The starting design is an 89-residue helical minibinder set against a GOLD domain-containing protein from Flavobacteriales. Its fourth helix lies across the target's strands and loops, with further contacts from the first and third.

Target sequence: MKKIFLAFLLLSFFIACDKEAGEGGTSSIEGQVWELFTYQDPFTGSWDTTFYRLDSGKDVYIIYSDDEGEIYDDKFETDYNGRYRFEFLRKGDYTIYVYADSTDINMVNYDYPIFKHITIDEGNSIVLVEDFIIEKNQ

Starting design: SEERRRELAEEALRYLEKHKKAMTEEEVESFRKLLEALRDGASEEEINEALAKGHELHEEAKDDPEKAFIFGVIFRKAVLAYKEYKAEQ

Computed backbone of the complex, before any changes:
């Protein structure tokens, strides 16, 4: 019984090791990138107008890991519908990200990543990612 | 709040230590100084000087994808901590 339990535990460990992220699989990750704009009404002074715009030509990066500090492995420039797709992926953990731009402290501009962790659990699958929303005019 | 400011700075310090192998000694020291100043509530002058240095290093690293990501994360958390600092004043 103990040896059978250990064998099952070892088998589970090897199955988990087969979830090595990267190219060479049959799955894909897809999504869409948007910009969100907020305006201040010049007559009332209130913030009451918000609209979305598809973020075409936006670089989307992928890391074949769940560690969001590694160098990216691939990138995709969004199409005119703000869409991106990473194909031929193995089961495993991934990080995808886009850069947002902010103006804060003393009117200093800087970039920072907005990232999402994605797991592919199955071959021949398409993982649809919740939209990236990049806020503008804050 | 002071609690939120310290939490943000400490999160960023842990992130810095995790990724310092991708950084030069100057970059590590400069960001650590910034984050410690924010954590400890140093003078606004000291924090602003450290923020300016951190921003300079971040801008210099824009064409290095690994550093751009790491410094972007650190600097964003520093900015958020600074907002808490200012709210305390």
């Amino acid at each position: 019984m103990k040896k059978i339990f250990l064998a099952f535990l070892l088998l589970s460990f090897f199955i988990a090791c087969d979830k090595e992220a990267g190219e060479g699989g049959t799955s894909s990750i897809e999504g869409q990138v948007w910009e969100l704009f907020t305006y201040q009404d010049p007559f009332t002074g209130s913030w009451d107008t918000t609209f979305y715009r598809l973020d075409s030509g936006k670089d989307v990066y992928i890391i074949y890991s769940d560690d969001e500090g590694e160098i990216y492995d691939d990138k995709f420039e969004t199409d005119y519908n703000g869409r991106y797709r990473f194909e031929f992926l193995r089961k495993g953990d991934y990080t995808i990200y886009v850069y947002a731009d902010s103006t804060d402290i003393n009117m200093v501009n800087y970039d920072y990543p907005i990232f999402k962790h994605i797991t592919i659990d199955e071959g021949n699958s398409i993982v649809l990612v919740e939209d990236f929303i990049i806020e503008k005019n804050q | 709040s002071e609690e939120r400011r310290r939490e943000l700075a400490e999160e960023a310090l842990r992130y810095l230590e995790k990724h310092k192998k991708a950084m030069t000694e100057e970059e590590v020291e400069s960001f650590r100084k910034l984050l410690e100043a924010l954590r400890d509530g140093a003078s606004e002058e000291e924090i602003n000087e450290a923020l300016a240095k951190g921003h300079e290093l971040h801008e210099e690293a824009k064409d290095d994808p690994e550093k751009a990501f790491i410094f972007g994360v650190i600097f964003r958390k520093a900015v958020l901590a600074y907002k808490e600092y200012k709210a305390e004043q």

All structures and binding outcomes here are computational estimates, and none has been measured.

What happens if we change the binder's histidine 55 to aspartate? In helix 3, the histidine rests against target Val108 and hydrogen-bonds to the Asn109 backbone. By the model, this mutant is far less likely to bind. It has no reliable placement, perhaps because a short, charged side chain makes a poor neighbour for valine.

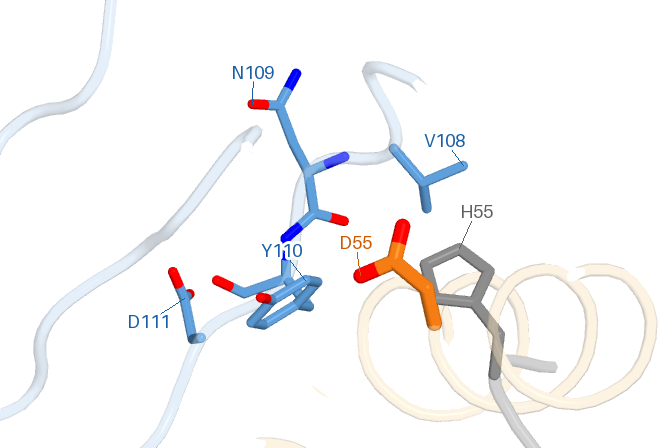
Histidine 55 (gray) to aspartate (orange), with target Val108 and Asn109 in blue. Each close-up shows one of several predicted models, with close polar atoms joined by dashes; the text counts only contacts that most of the models share.

What about arginine 76 to histidine, in helix 4? The arginine forms a salt bridge with target Asp104, hydrogen-bonds to Tyr110, and lies against Tyr110 and Tyr112. The model finds binding more likely, making this the best design so far. His76 keeps the tyrosine contacts, though its salt bridge goes, as does one between binder Lys18 and target Asp67. A compact ring may suit these aromatic neighbours better.

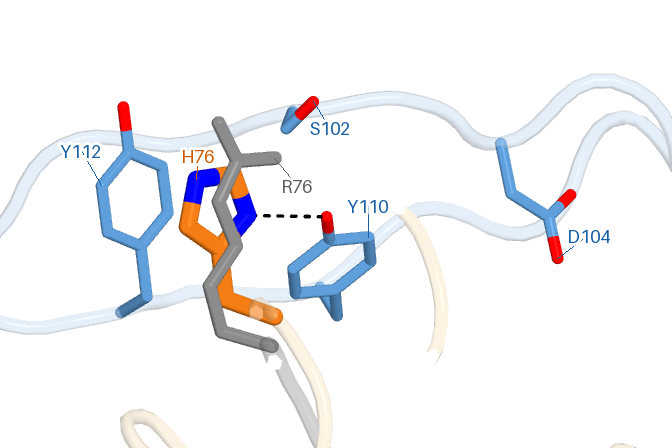
Arginine 76 to histidine, beside target Asp104, Tyr110 and Tyr112.

How does glycine 72 to methionine fare? This helix 4 glycine only grazes target Asp111, Tyr112 and Pro113. Predicted binding becomes much less likely. Methionine contacts all three and Tyr99, but binder His55 and His58 lose their hydrogen bonds to the target backbone, suggesting that the bulk displaces helix 3.

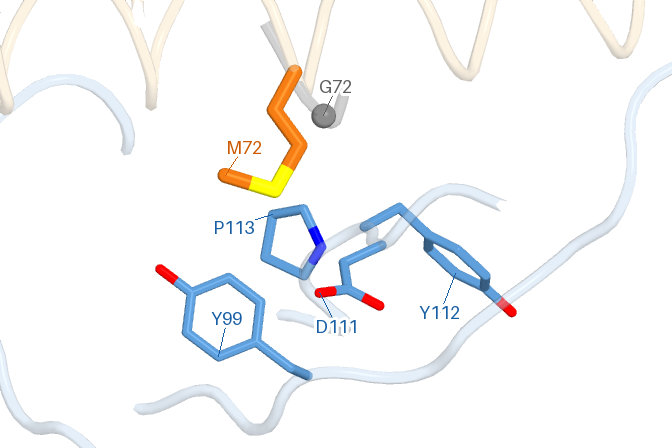
Glycine 72 to methionine, among target Tyr99, Asp111, Tyr112 and Pro113.

And glycine 72 to lysine, given that the glycine brushes the target's acidic Asp111? This mutant is also far less likely to bind, by the model. Lysine makes a salt bridge with Asp111, yet the same two hydrogen bonds vanish. Space probably matters more here than charge pairing.

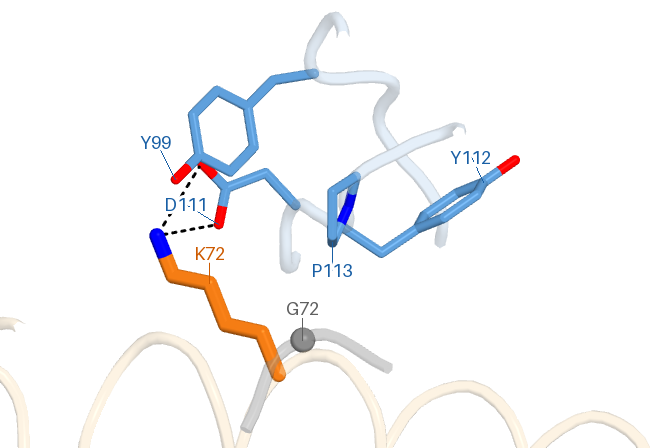
Glycine 72 to lysine, near target Asp111, Tyr112 and Pro113.

What follows from histidine 55 to isoleucine, where the ring meets target Val108 and the Asn109 backbone? The modelled chance of binding falls sharply, and no dependable pose emerges. Hydrophobicity alone seems insufficient, and branching close to the backbone may fit badly.

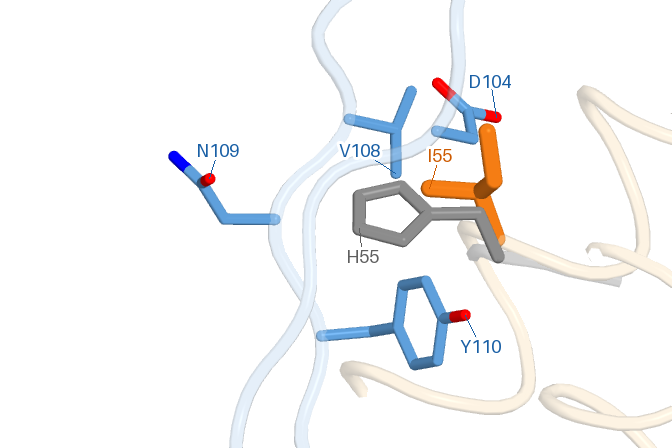
Histidine 55 to isoleucine, laid onto the earlier pose beside target Val108 and Asn109.

What does phenylalanine 75 to arginine do? This helix 4 ring leans on target Tyr110. The model rates the mutant much less likely to bind and cannot place it with confidence. Presumably a flexible, charged chain cannot replace the contact between two aromatic rings.

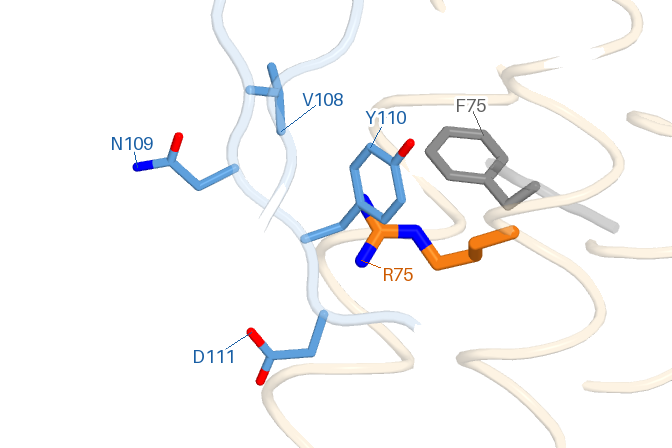
Phenylalanine 75 to arginine, near target Tyr110 and Asp111.

How about histidine 76 to serine? The histidine touches target Tyr110 and Tyr112, hydrogen-bonding to the former. Binding is far less likely in the prediction, with no trustworthy pose. Serine can hydrogen-bond too, but is probably too small to cover the tyrosines as histidine and arginine do.

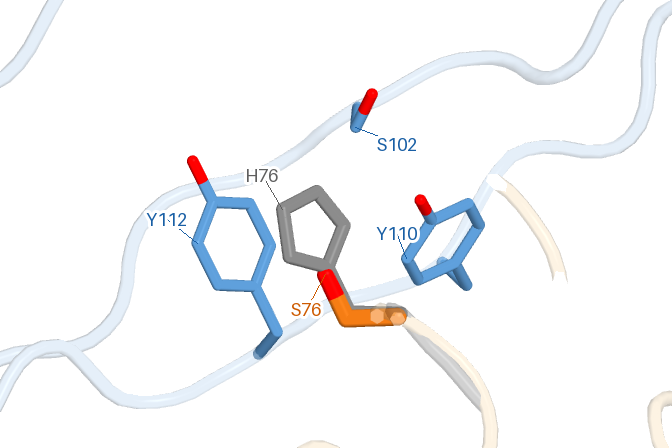
Histidine 76 to serine, laid onto the earlier pose beside target Tyr110 and Tyr112.

What comes of alanine 68 to isoleucine, where helix 4 just skims target Tyr99? By the model, the mutant is less likely to bind. Isoleucine still hardly reaches the tyrosine, so the contacts do not explain the decline.

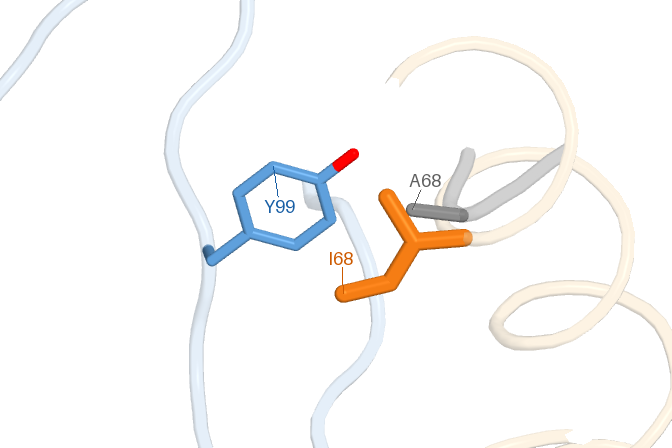
Alanine 68 to isoleucine, next to target Tyr99.

What if we change glutamate 66 to glutamine? In the best design so far, this helix 4 residue lightly touches target Gly69 and Ile71. The model makes binding more likely, and Gln66 is carried forward with His76. Its amide hydrogen-bonds to the backbone of target Gly69. Removing a negative charge probably helps too, since that loop carries Asp67, Glu68 and Glu70.

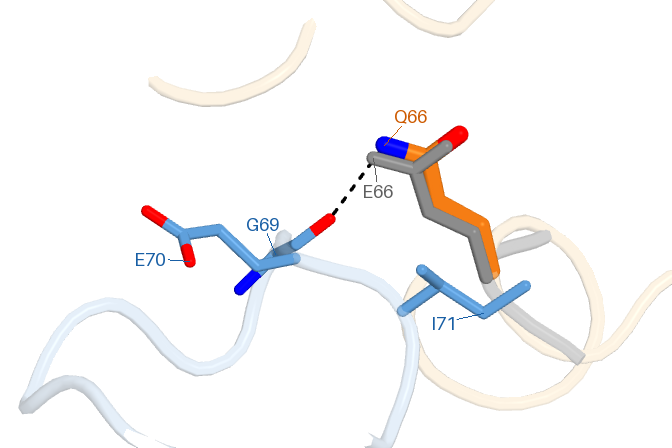
Glutamate 66 to glutamine, beside target Gly69, Glu70 and Ile71.

Where does valine 79 to leucine lead? Further along helix 4, the valine sits against target Tyr110. The mutant is predicted to be far less likely to bind, and its placement is uncertain. Leucine's fork lies further from the backbone and may crowd the site.

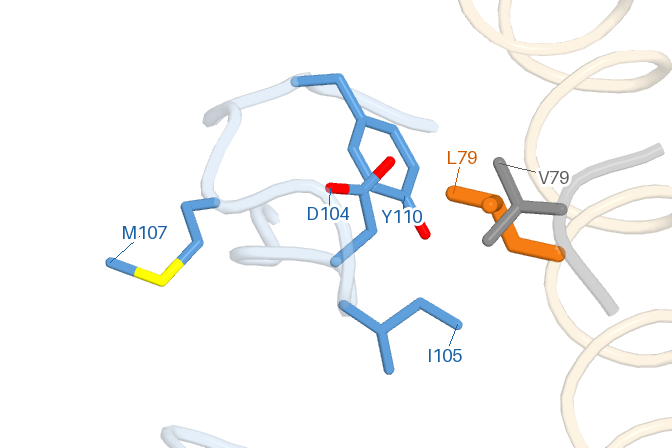
Valine 79 to leucine, near target Met107 and Tyr110.

What would you expect of isoleucine 70 to lysine, where helix 4 presses on Gly69 in the target's acidic loop? The computed likelihood of binding drops steeply. Lysine keeps that contact and hydrogen-bonds to the Gly69 backbone, but binder Gln66 loses its own bond there, and binder Tyr15 leaves target Glu68. The new bond apparently comes at the expense of better interactions.

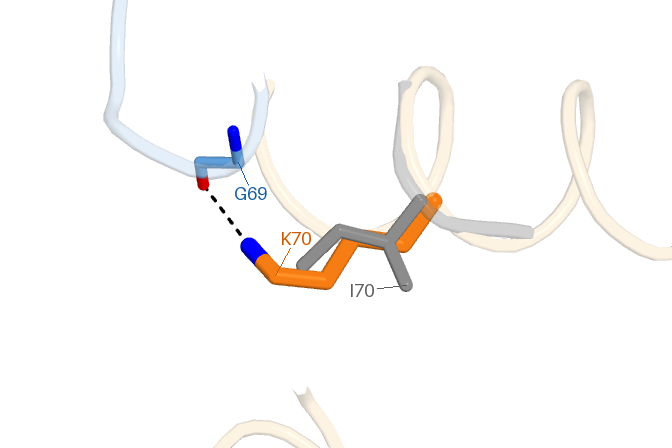
Isoleucine 70 to lysine, beside target Gly69.

How does histidine 55 to tyrosine compare, at the contact with target Val108 and Asn109? The model finds it about as likely to bind, so His55 stays. Tyrosine rests on Val108 without the Asn109 hydrogen bond, suggesting that this bond is dispensable when the packing is good.

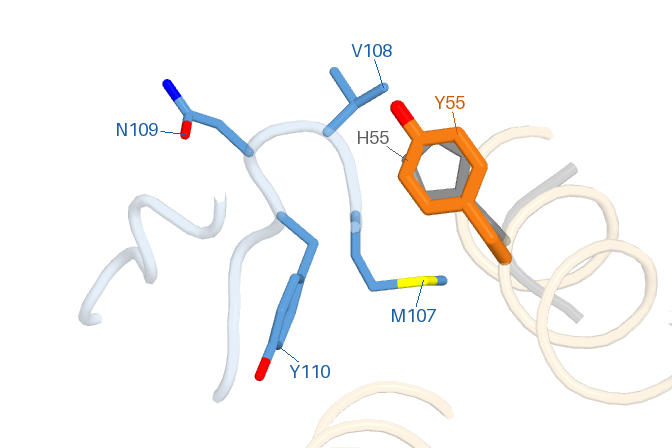
Histidine 55 to tyrosine, near target Val108 and Asn109.

What happens with phenylalanine 69 to leucine? This helix 4 ring contacts target Glu68, Tyr97, Pro113 and Phe115, while its backbone hydrogen-bonds to Tyr99. Binding becomes more likely, by the model, and Leu69 joins the best design so far. It trades Glu68 for target Gly69 and keeps the rest. In helix 1, Tyr15 gains a hydrogen bond to the target's Glu68 backbone, while Lys18 forms a salt bridge and His19 a hydrogen bond with target Asp67. The smaller side chain may let that loop settle against the binder.

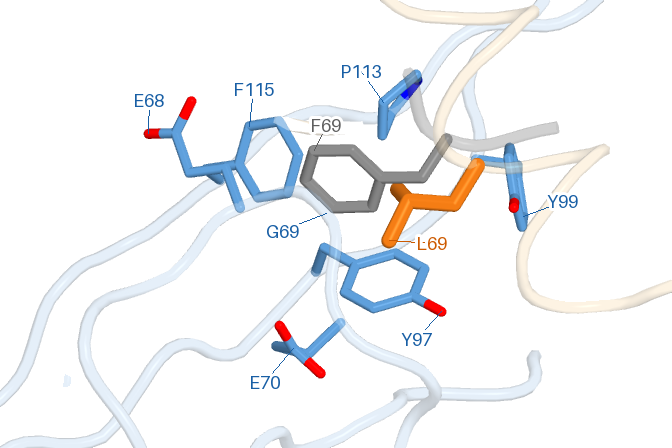
Phenylalanine 69 to leucine, among target Glu68, Gly69, Tyr97, Pro113 and Phe115.

And valine 79 to methionine, with the valine now touching target Met107 and Tyr110? The predicted chance of binding hardly moves, and valine remains. Methionine keeps only Tyr110, and binder Lys83 stops packing against target Asp104. Its flexible chain may fit where leucine's did not, although leucine was tried before Leu69 was in place.

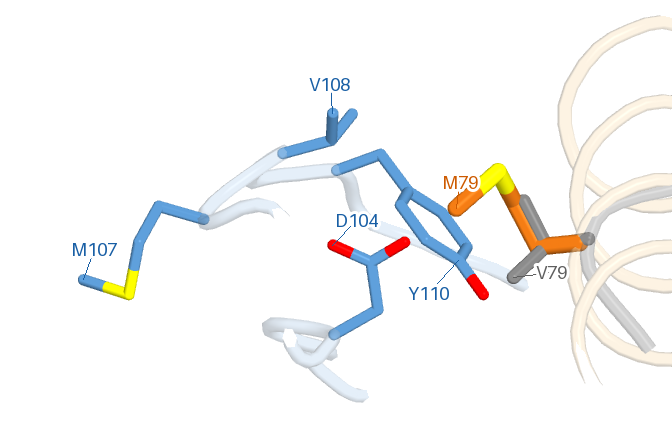
Valine 79 to methionine, near target Asp104, Met107 and Tyr110.

What of leucine 51 to isoleucine, where helix 3 meets target Met107? By the model, binding is about equally likely, so leucine stays. Isoleucine merely brushes target Asp104, and binder Lys18 and Lys83 lose their salt bridges, which suggests that those bridges contribute little.

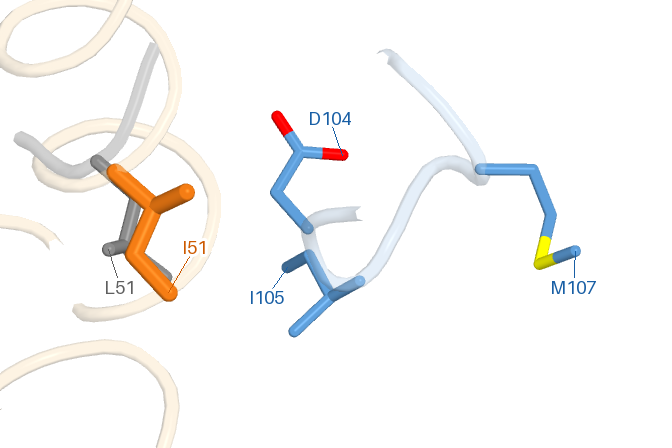
Leucine 51 to isoleucine, beside target Asp104, Ile105 and Met107.

What does leucine 51 to alanine do at that same contact with target Met107? The model again sees little difference in the likelihood of binding, and leucine is retained. Alanine touches target Ile105, while binder His58 and Phe75 pick up target Tyr110 and Asp104, respectively. These gains may offset the loss of a His58 hydrogen bond to target Asp111 and of binder Lys83's hold on Asp104.

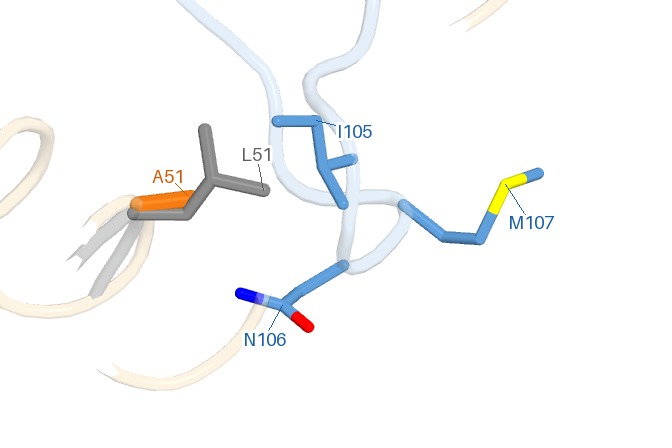
Leucine 51 to alanine, near target Ile105 and Met107.

How does histidine 55 to lysine turn out, where the ring touches target Val108 and bonds to the Asn109 backbone? The mutant is roughly as likely to bind, by the model, and histidine stays. Lysine preserves both interactions, though binder Lys83 loses target Asp104. A long chain with a polar tip can apparently do the ring's job.

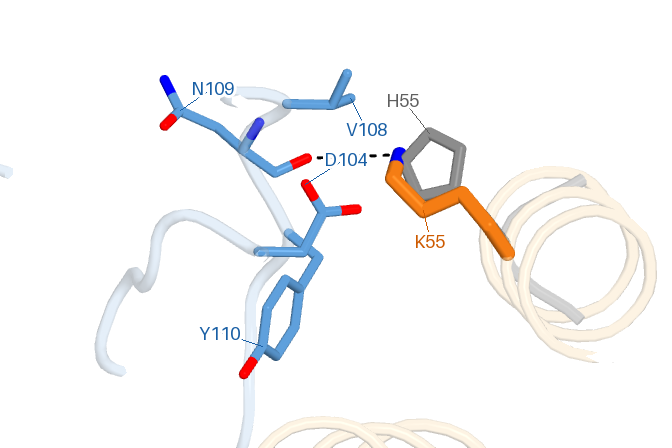
Histidine 55 to lysine, beside target Val108 and Asn109.

The best design overall combines glutamate 66 to glutamine, phenylalanine 69 to leucine and arginine 76 to histidine. By the model, it is far more likely to bind than the starting design.

Final design: SEERRRELAEEALRYLEKHKKAMTEEEVESFRKLLEALRDGASEEEINEALAKGHELHEEAKDDPQKALIFGVIFHKAVLAYKEYKAEQ

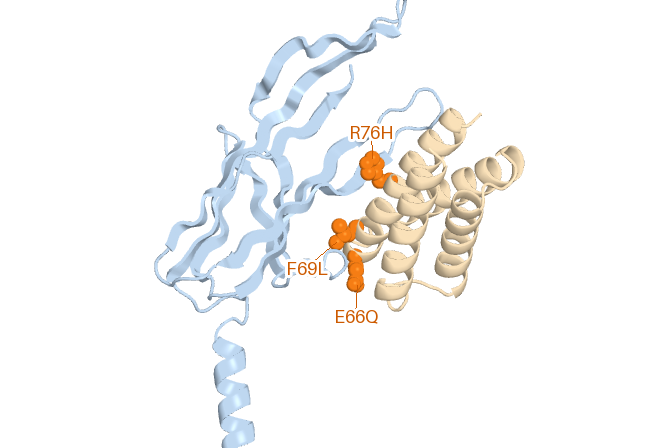
The final complex, with the target pale blue, the binder pale orange and the side chains that differ from the start as orange spheres.

The predictions favor a binder whose helix 4 fits closely against the target's aromatic residues. That means leucine at 69 against target Tyr97, Pro113 and Phe115, phenylalanine at 75 and histidine at 76 around target Tyr110, and valine or methionine at 79. Facing the acidic loop, they favor neutral glutamine at 66 and isoleucine at 70. In helix 3, position 55 appears to need a side chain that reaches target Val108, as histidine, tyrosine and lysine do, while 51 accepts leucine, isoleucine or alanine.

They argue against aspartate or isoleucine at 55, isoleucine at 68, lysine at 70, arginine at 75, serine at 76 and leucine at 79. They also favor leaving glycine at 72, where long side chains gain contacts of their own but cost helix 3 its hydrogen bonds to the target.